# An antibody Fv against a viral glutaredoxin domain

The starting design was an antibody Fv set against a glutaredoxin domain-containing protein from a viral metagenome.

Target: MEIPNPAPNEITVYSKSGCINCSKVKKLLKEKHFKFTIVDCDDFILEDKEYFLNFMKIKAGFLCKTFPMVFEDNLFIGGYEETIKYLDKILEFDETF

Starting design: VH: EVQLVQSGAEVKKPGDSLKISCKGSGYSFSLAWIGWVRQKPGKGLEWMGIILAARDSIRYSPSSLGQVSISVDKSISTAYLQWSSLKASDTAMYYCARFDIIPPLQGGNSMRSYWGQGTLVTVSS VL: QSVLTQPPSVSAAPGQKVTISCSGSNSNIGSHRVSWYQQLPETAPKLLIYENNKRQSGIPDRFSGSKSGTSATLGITGLQTGDEADYYCGTRDNSLSANVFGTGTKVTVL

Folding the sequences together gives this model.
């Protein structure tokens, strides 16, 4: 089963079931009106977890085992905490320019 | 390296439509702020509007609202400024600007700023 | 007419210091962060200072910004002939629901 790449020119959230921070980041993006795409990783993990983690390592640039995994285009933003900090910085710029 | 290249100079008549472009090279437009600034002959800078494509967030100055449209085509990394009916008072130099931050885990730590070379629009009878 | 007022011009000899004021109100400078832009003759503007006092990458430390109350100031020390340009402050204005540039200041090196 082919794992989708991060969507070009979009925010992509790699998510799994039972992940509280996955739910939090999706809610954050909705509340702040960001467009995003969700990749449900449950079946990829069940099929071949080692293959899935290696795929994400290549995309993120380092081994990442924690969800969510959030990208903009092909650039790794991070998990929930990194995403909120990064997007807050982006939004603060609207107030300056 | 990121560059913004604007479309060439335009000579138009009142009532003409016009769409000028600002094409970025490099990475994604979605989490970049793209703004438009005009400068009428011999005058200062005037902020026209700004867009953040990831949110469909567009803000216009009062003088630009309802007079121009700002848009982005993310698939070709191009921002646009468009008039349906030009006026002689639209004669100006038009600059686009890009502001972004690379995600910290990708090595980013400060705001980046890039400006296009300008598009001169002359509207005369 | 801009809601952000700057002196039309300032001048000084090479090596001296100039300051450029940007006067606003509670609806703009008093509530929001200030940026400063340099426009060399016949070129696009360039960001110098953002978030009141942060220099853009590649901007020498002889350029500095500050904000107090409803006013902001750009300082240029060690003035050089290459600093001859127009300088603009910028910030958000709540009443306009828009960003705005100041009236602009021409710096002349004597």
């Amino acid at each position: 089963m082919e794992i989708p790449n991060p969507a070009p020119n979009e925010i992509t959230v790699y998510s799994k079931s039972g992940c509280i921070n996955c739910s939090k980041v999706k809610k954050l993006l909705k509340e702040k009106h960001f467009k995003f795409t969700i990749v449900d990783c449950d079946d990829f993990i069940l099929e071949d977890k080692e293959y899935f983690l290696n795929f994400m390592k290549i995309k993120a640039g380092f081994l990442c085992k924690t969800f969510p995994m959030v990208f903009e285009d092909n650039l790794f933003i991070g998990g929930y905490e990194e995403t909120i900090k990064y997007l807050d910085k982006i939004l603060e710029f609207d107030e300056t320019f | 390296e990121v560059q913004l290249v604007q479309s060439g100079a335009e000579v138009k008549k009142p009532g003409d439509s016009l769409k000028i472009s600002c094409k970025g090279s490099g990475y994604s437009f979605s989490l970049a702020w793209i703004g438009w600034v005009r400068q009428k002959p011999g005058k200062g800078l005037e902020w026209m509007g700004i867009i953040l494509a990831a949110r469909d967030s567009i803000r216009y100055s009062p003088s630009s609202l309802g007079q121009v449209s700002i848009s982005v085509d993310k698939s070709i990394s191009t921002a646009y400024l468009q008039w349906s009916s030009l006026k002689a008072s639209d004669t100006a130099m038009y600059y686009c600007a890009r502001f972004d931050i690379i995600p910290p885990l990708q090595g980013g730590n400060s705001m980046r700023s890039y400006w296009g070379q300008g598009t001169l629009v002359t509207v005369s009878s | 007419q801009s809601v952000l007022t700057q002196p039309p011009s300032v001048s000084a000899a090479p090596g001296q210091k100039v300051t450029i004021s940007c006067s606003g109100s509670n609806s703009n400078i008093g509530s929001h962060r200030v940026s400063w832009y340099q426009q060399l003759p016949e070129t696009a503007p360039k960001l110098l200072i953002y978030e009141n006092n942060k220099r853009q990458s590649g901007i020498p430390d002889r350029f500095s910004g500050s904000k107090s109350g409803t006013s902001a100031t750009l300082g240029i020390t060690g003035l050089q002939t290459g600093d001859e340009a127009d300088y603009y402050c910028g910030t958000r204005d709540n009443s306009l629901s828009a960003n705005v540039f100041g009236t602009g200041t021409k710096v002349t090196v004597l």

Residues are numbered sequentially along each chain, without an antibody numbering scheme. Every structure and outcome here reflects a computed view of the interface, and none was measured in a lab.

The heavy chain made most of the contacts. Its CDR-H1 lay against target Ile11, Phe34 and Glu72, CDR-H2 met target Lys35, and CDR-H3 stretched from target Leu75 to the helix bearing Tyr86 and Phe93. Both chains surrounded the target's last residue, Phe97.

## Round 1: heavy-chain p.Phe99Arg

The heavy-chain p.Phe99Arg variant was thought to leave the Fv less able to bind. In CDR-H3, Phe99 had packed against target Phe93 and Phe97. Arginine kept both, adding a salt bridge to target Glu95 and a hydrogen bond to the Phe97 backbone, but heavy-chain Trp33 and Arg59 lost target Asp94. A charge may be a poor fit among these rings. The start remained the working design.

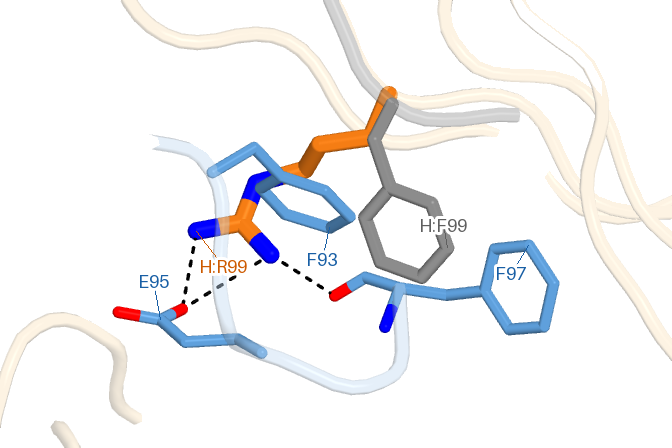
Heavy-chain p.Phe99Arg, with the old side chain gray, the new one orange, and target Phe93, Glu95 and Phe97 blue. Only one of the repeated predictions is pictured each time, with dashes for its possible hydrogen bonds; the description keeps to bonds found in a majority of the models.

## Round 2: heavy-chain p.Ala53Gln and p.Ile101Tyr

One would expect heavy-chain p.Ala53Gln with p.Ile101Tyr to bind more weakly than the working design. Gln53 in CDR-H2 preserved the backbone hydrogen bond to target Lys35. Tyr101 in CDR-H3 traded target Ile90 for Phe93 and lost its backbone bond to target Tyr86. The bulkier ring may have sat badly on the helix, though neither swap was tested alone. Both were dropped.

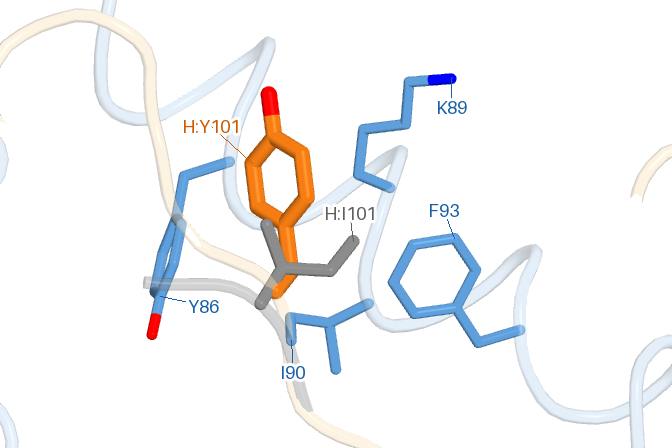
Heavy-chain p.Ile101Tyr beside target Tyr86, Lys89, Ile90 and Phe93.

## Round 3: heavy-chain p.Leu31Lys

Let's talk about heavy-chain p.Leu31Lys, which was predicted to hurt binding severely. Leu31 in CDR-H1 had nestled against target Ile11, Phe34, Glu72 and Leu87. With lysine, the complex could not be placed reliably, so there were no new contacts to read. This largely greasy patch probably resisted burying a charge, and leucine stayed.

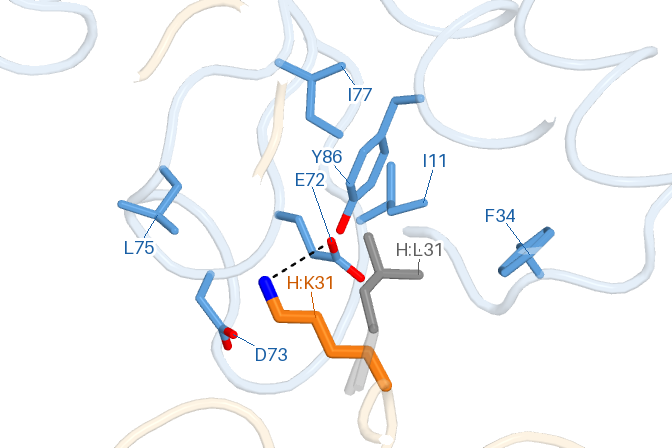
Heavy-chain p.Leu31Lys with target residues including Ile11, Phe34 and Glu72.

## Round 4: heavy-chain p.Gly35Arg and p.Phe99Tyr, light-chain p.Arg33Ser

Heavy-chain p.Gly35Arg and p.Phe99Tyr with light-chain p.Arg33Ser were thought to leave the Fv far less able to bind. Tyr99 retained phenylalanine's partners. Arg35 pressed on target Phe97, which glycine had only grazed, while heavy-chain Trp47 and Ile50 lost that ring. Light-chain Ser33 gave up the salt bridge to target Glu92. Crowding or the missing charge pair could have been responsible, and none of the swaps was kept.

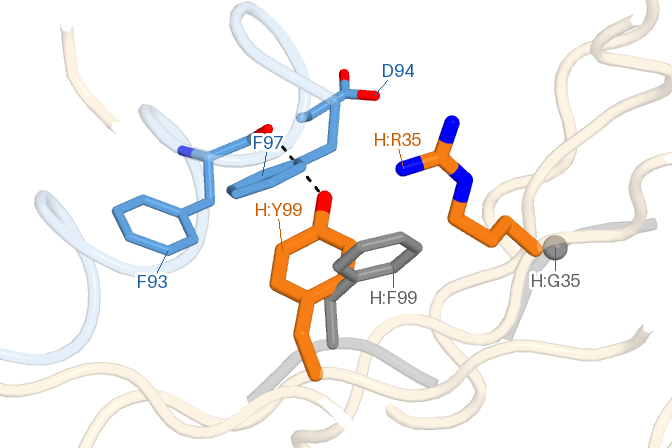
Heavy-chain p.Phe99Tyr and p.Gly35Arg near target Phe93, Asp94 and Phe97.

## Round 5: heavy-chain p.Leu31Tyr

One would expect heavy-chain p.Leu31Tyr to bind much more weakly. Tyrosine lost target Leu87 but reached Glu10 and hydrogen-bonded to the backbones of target Ile11 and Lys35. Meanwhile, heavy-chain Ala53, Lys74 and Ile101 lost hydrogen bonds. Taken with lysine, this suggested a site suited to a compact, nonpolar side chain, and leucine again stayed.

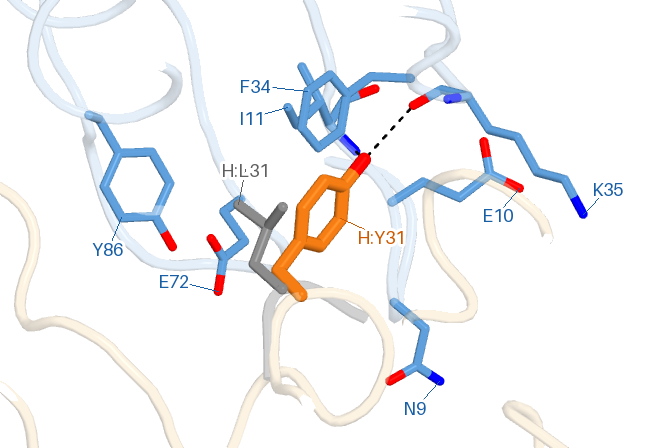
Heavy-chain p.Leu31Tyr among target Glu10, Ile11, Phe34, Lys35 and Glu72.

## Round 6: heavy-chain p.Ile102Trp

Next came heavy-chain p.Ile102Trp, predicted to hurt binding badly. Ile102 in CDR-H3 had only brushed target Tyr86. Tryptophan lay against target Ile77, Glu82, Lys85 and Tyr86 and bonded to the Ile77 backbone, yet heavy-chain Ala53 and Lys74 lost contacts with target Lys35 and Asn9. The large ring may have levered the Fv out of position. It was discarded.

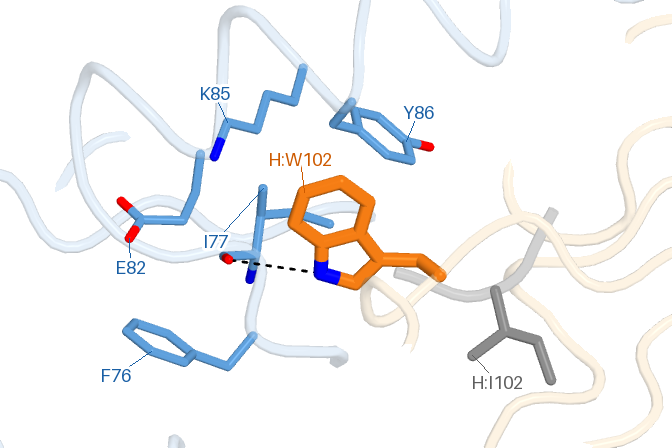
Heavy-chain p.Ile102Trp against target Ile77, Glu82, Lys85 and Tyr86.

## Round 7: heavy-chain p.Ser28Gly and p.Asn109Leu, light-chain p.Asn99Arg

Heavy-chain p.Ser28Gly and p.Asn109Leu with light-chain p.Asn99Arg were thought to leave the Fv better able to bind. Gly28 shed serine's contacts with target Asn9 and Asp73 but held Glu72 through its backbone. Leu109 in CDR-H3 covered target Lys85, Tyr86 and Lys89, where asparagine had made no lasting contact. Light-chain Arg99 moved its hydrogen bond from the backbone of target Phe97 to that of Phe93 and packed against both rings. Broader coverage of the helix plausibly helped, though no swap can be singled out. All three entered the working design.

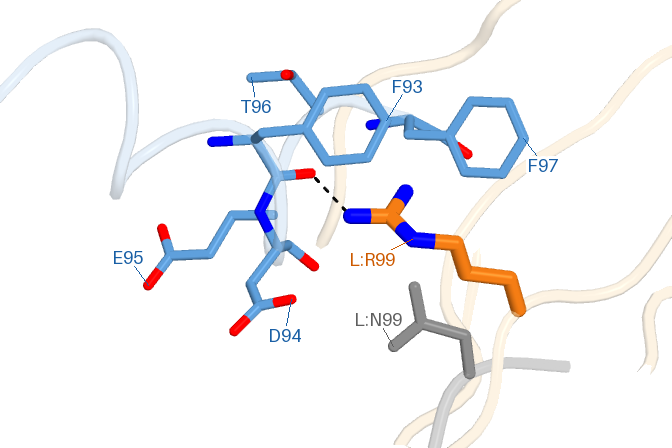
Light-chain p.Asn99Arg beside the target stretch from Phe93 to Phe97.

## Round 8: light-chain p.Glu51Lys

One would expect light-chain p.Glu51Lys to bind about as tightly as the working design. Glu51 in CDR-L2 had paired with target Lys89 while sitting near the like-charged Glu92. Lysine reversed that arrangement, so attraction and repulsion probably just changed places. Glutamate was retained.

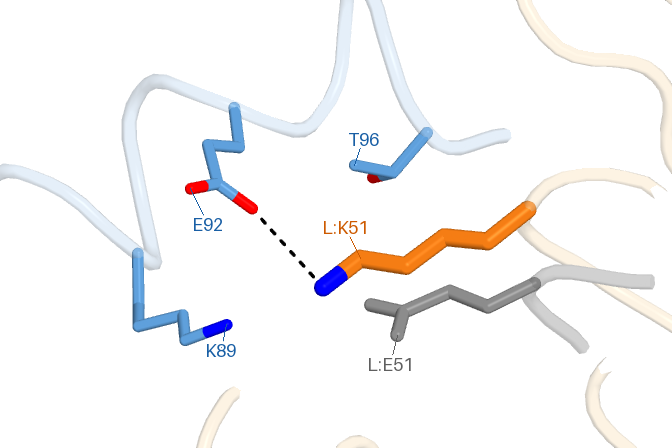
Light-chain p.Glu51Lys near target Lys89, Glu92 and Thr96.

## Round 9: heavy-chain p.Gln106Leu, light-chain p.Arg33Lys

Consider heavy-chain p.Gln106Leu with light-chain p.Arg33Lys, predicted to make little difference to binding. Leu106 forfeited glutamine's hydrogen bond to the target Phe76 backbone and merely skimmed Leu75. Light-chain Lys33 preserved arginine's salt bridge to target Glu92. The lost bond seemed dispensable in this pairing, and neither swap was adopted.

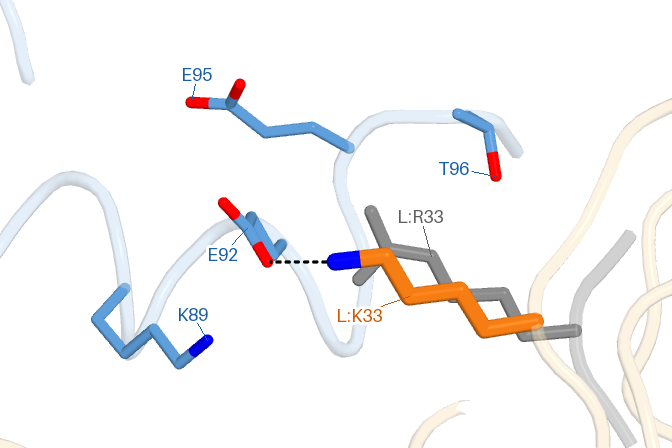
Light-chain p.Arg33Lys near target Lys89, Glu92, Glu95 and Thr96.

## Round 10: heavy-chain p.Trp33Phe

The heavy-chain p.Trp33Phe variant was thought to leave the Fv better able to bind. Trp33 in CDR-H1 had hydrogen-bonded to the target Ile90 backbone and packed against Phe93 and Asp94. Phenylalanine, which has no side-chain donor, packed against all three, and heavy-chain Ala53, Arg59 and Lys74 gained hydrogen bonds. The smaller ring perhaps let the surfaces settle together. It joined the working design.

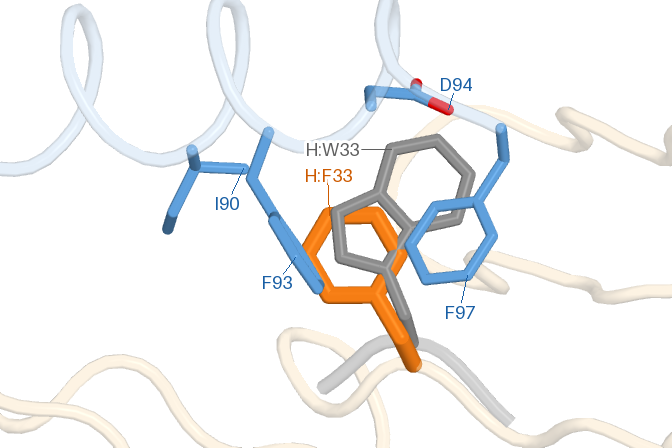
Heavy-chain p.Trp33Phe with target Ile90, Phe93, Asp94 and Phe97.

## Round 11: heavy-chain p.Tyr27His, p.Ala54Met and p.Ser57His

One would expect heavy-chain p.Tyr27His, p.Ala54Met and p.Ser57His together to bind about as tightly as before. Position 27 stayed marginal. In CDR-H2, Met54 added packing against target Phe34 and Ile90, and His57 kept serine's bond to target Asp94. However, CDR-H1 lost hydrogen bonds to target Glu72, possibly offsetting the gains. The set was left behind.

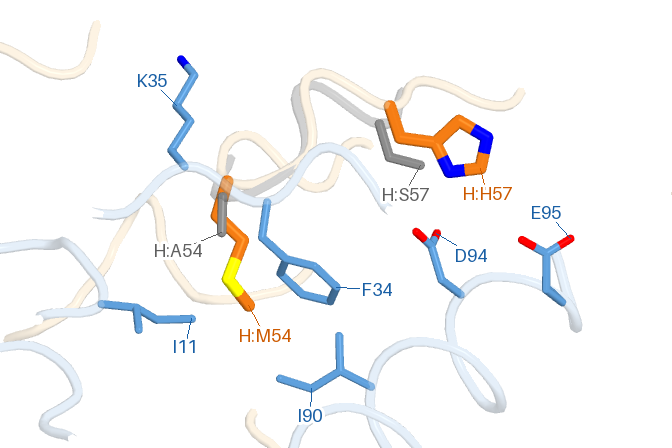
Heavy-chain p.Ala54Met and p.Ser57His with target residues including Phe34, Lys35, Ile90 and Asp94.

## Round 12: heavy-chain p.Ile50Val

Then came heavy-chain p.Ile50Val, with binding predicted to be essentially unchanged. Valine, one carbon smaller, still packed against target Phe97 from CDR-H2, apparently doing the same job. Isoleucine stayed.

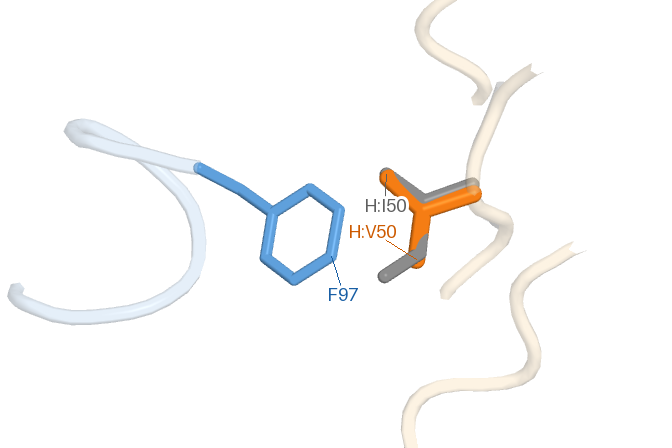
Heavy-chain p.Ile50Val beside target Phe97.

## Round 13: heavy-chain p.Arg59Lys

The heavy-chain p.Arg59Lys variant was thought to leave the Fv about as able to bind. Like arginine, lysine formed a salt bridge with target Asp94, bonded to its backbone and lay against target Phe97. Either long, positive side chain seemed adequate at this CDR-H2 position, and arginine was kept.

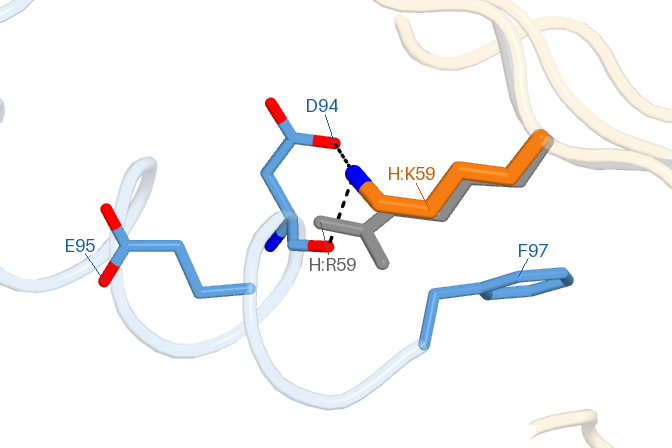
Heavy-chain p.Arg59Lys near target Asp94, Glu95 and Phe97.

## Round 14: heavy-chain p.Gly26Ser and p.Ile50Leu

One would expect heavy-chain p.Gly26Ser with p.Ile50Leu to bind more tightly than the working design. Ser26 made only glancing contact with target Asn9, where glycine had no steady partner. Leu50 reached target Phe93 as well as Phe97, and heavy-chain Arg55 gained a salt bridge to target Glu95. Leucine's different branching may have suited the rings better than isoleucine or valine, but its effect was not isolated. Both swaps were carried forward.

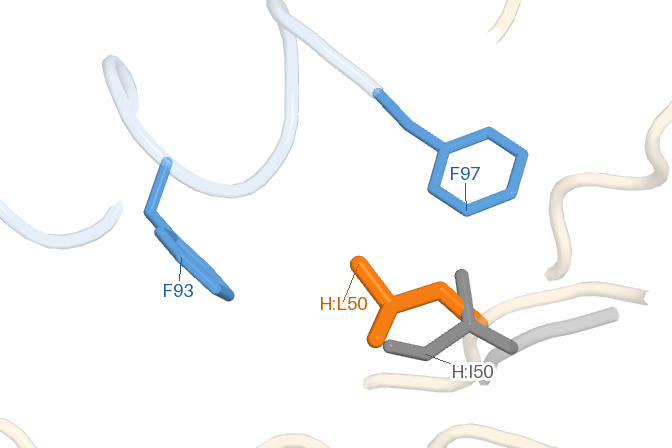
Heavy-chain p.Ile50Leu against target Phe93 and Phe97.

## Round 15: heavy-chain p.Pro104Val

Let's talk about heavy-chain p.Pro104Val, which was predicted to hurt binding greatly. Pro104 had rested on target Glu82 and Tyr86, whereas valine held no stable contact. Heavy-chain Pro103 also lost target Leu75 and Ile77, and heavy-chain Leu105 lost target Phe62. Proline's constrained backbone probably shaped this whole stretch of CDR-H3, and it was retained.

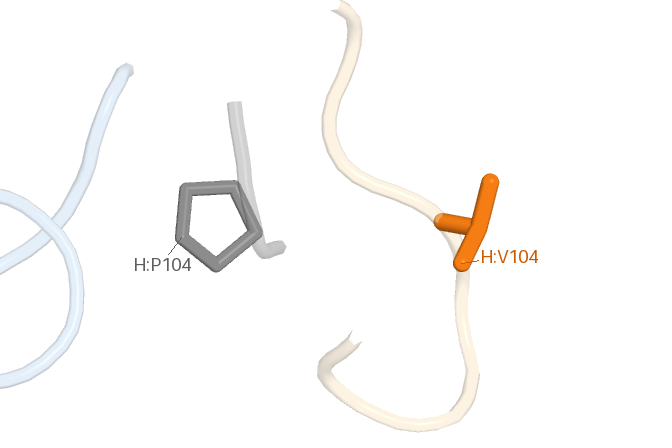
Heavy-chain p.Pro104Val, with the old binder laid onto the new pose and no target residue close enough to draw.

## The final design

The best design was the one from round 14, carrying heavy-chain p.Gly26Ser, p.Ser28Gly, p.Trp33Phe, p.Ile50Leu and p.Asn109Leu, plus light-chain p.Asn99Arg. It was predicted to bind far better than the start, with a confidently modelled interface.

Final design: VH: EVQLVQSGAEVKKPGDSLKISCKGSSYGFSLAFIGWVRQKPGKGLEWMGLILAARDSIRYSPSSLGQVSISVDKSISTAYLQWSSLKASDTAMYYCARFDIIPPLQGGLSMRSYWGQGTLVTVSS VL: QSVLTQPPSVSAAPGQKVTISCSGSNSNIGSHRVSWYQQLPETAPKLLIYENNKRQSGIPDRFSGSKSGTSATLGITGLQTGDEADYYCGTRDNSLSARVFGTGTKVTVL

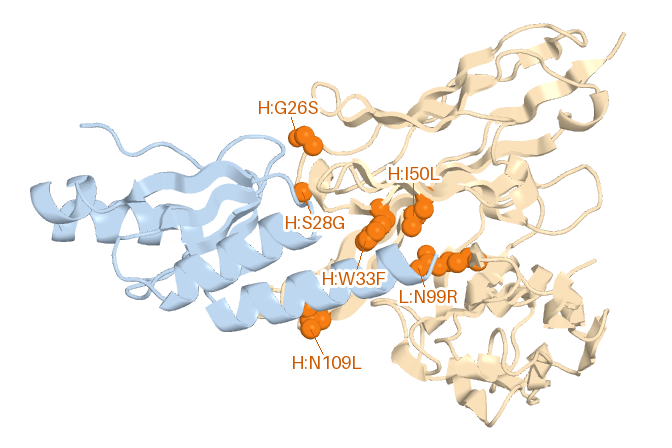
The final complex, with the target pale blue, the binder pale orange and side chains that differ from the start as orange spheres.

## What this target wants

The predictions favored closely fitting nonpolar side chains at the core. Heavy-chain Leu31 suited the patch around target Ile11 and Phe34, while heavy-chain Phe33, Leu50 and Phe99 gathered around target Phe93 and Phe97. Heavy-chain Ile101, Pro104 and Leu109 covered target Tyr86, with proline apparently holding the loop in shape.

Long, positive side chains suited the target's acidic end: arginine or lysine at heavy-chain 59 for Asp94 and at light-chain 33 for Glu92. Light-chain Arg99 lay across the nearby rings, although it and the leucines at heavy-chain 50 and 109 were only tested in combination.

The predictions argued against charge at heavy-chain 31 or 99, large rings at heavy-chain 31 or 102, and loss of heavy-chain Pro104. Extra contacts at one residue were a poor guide when contacts elsewhere gave way.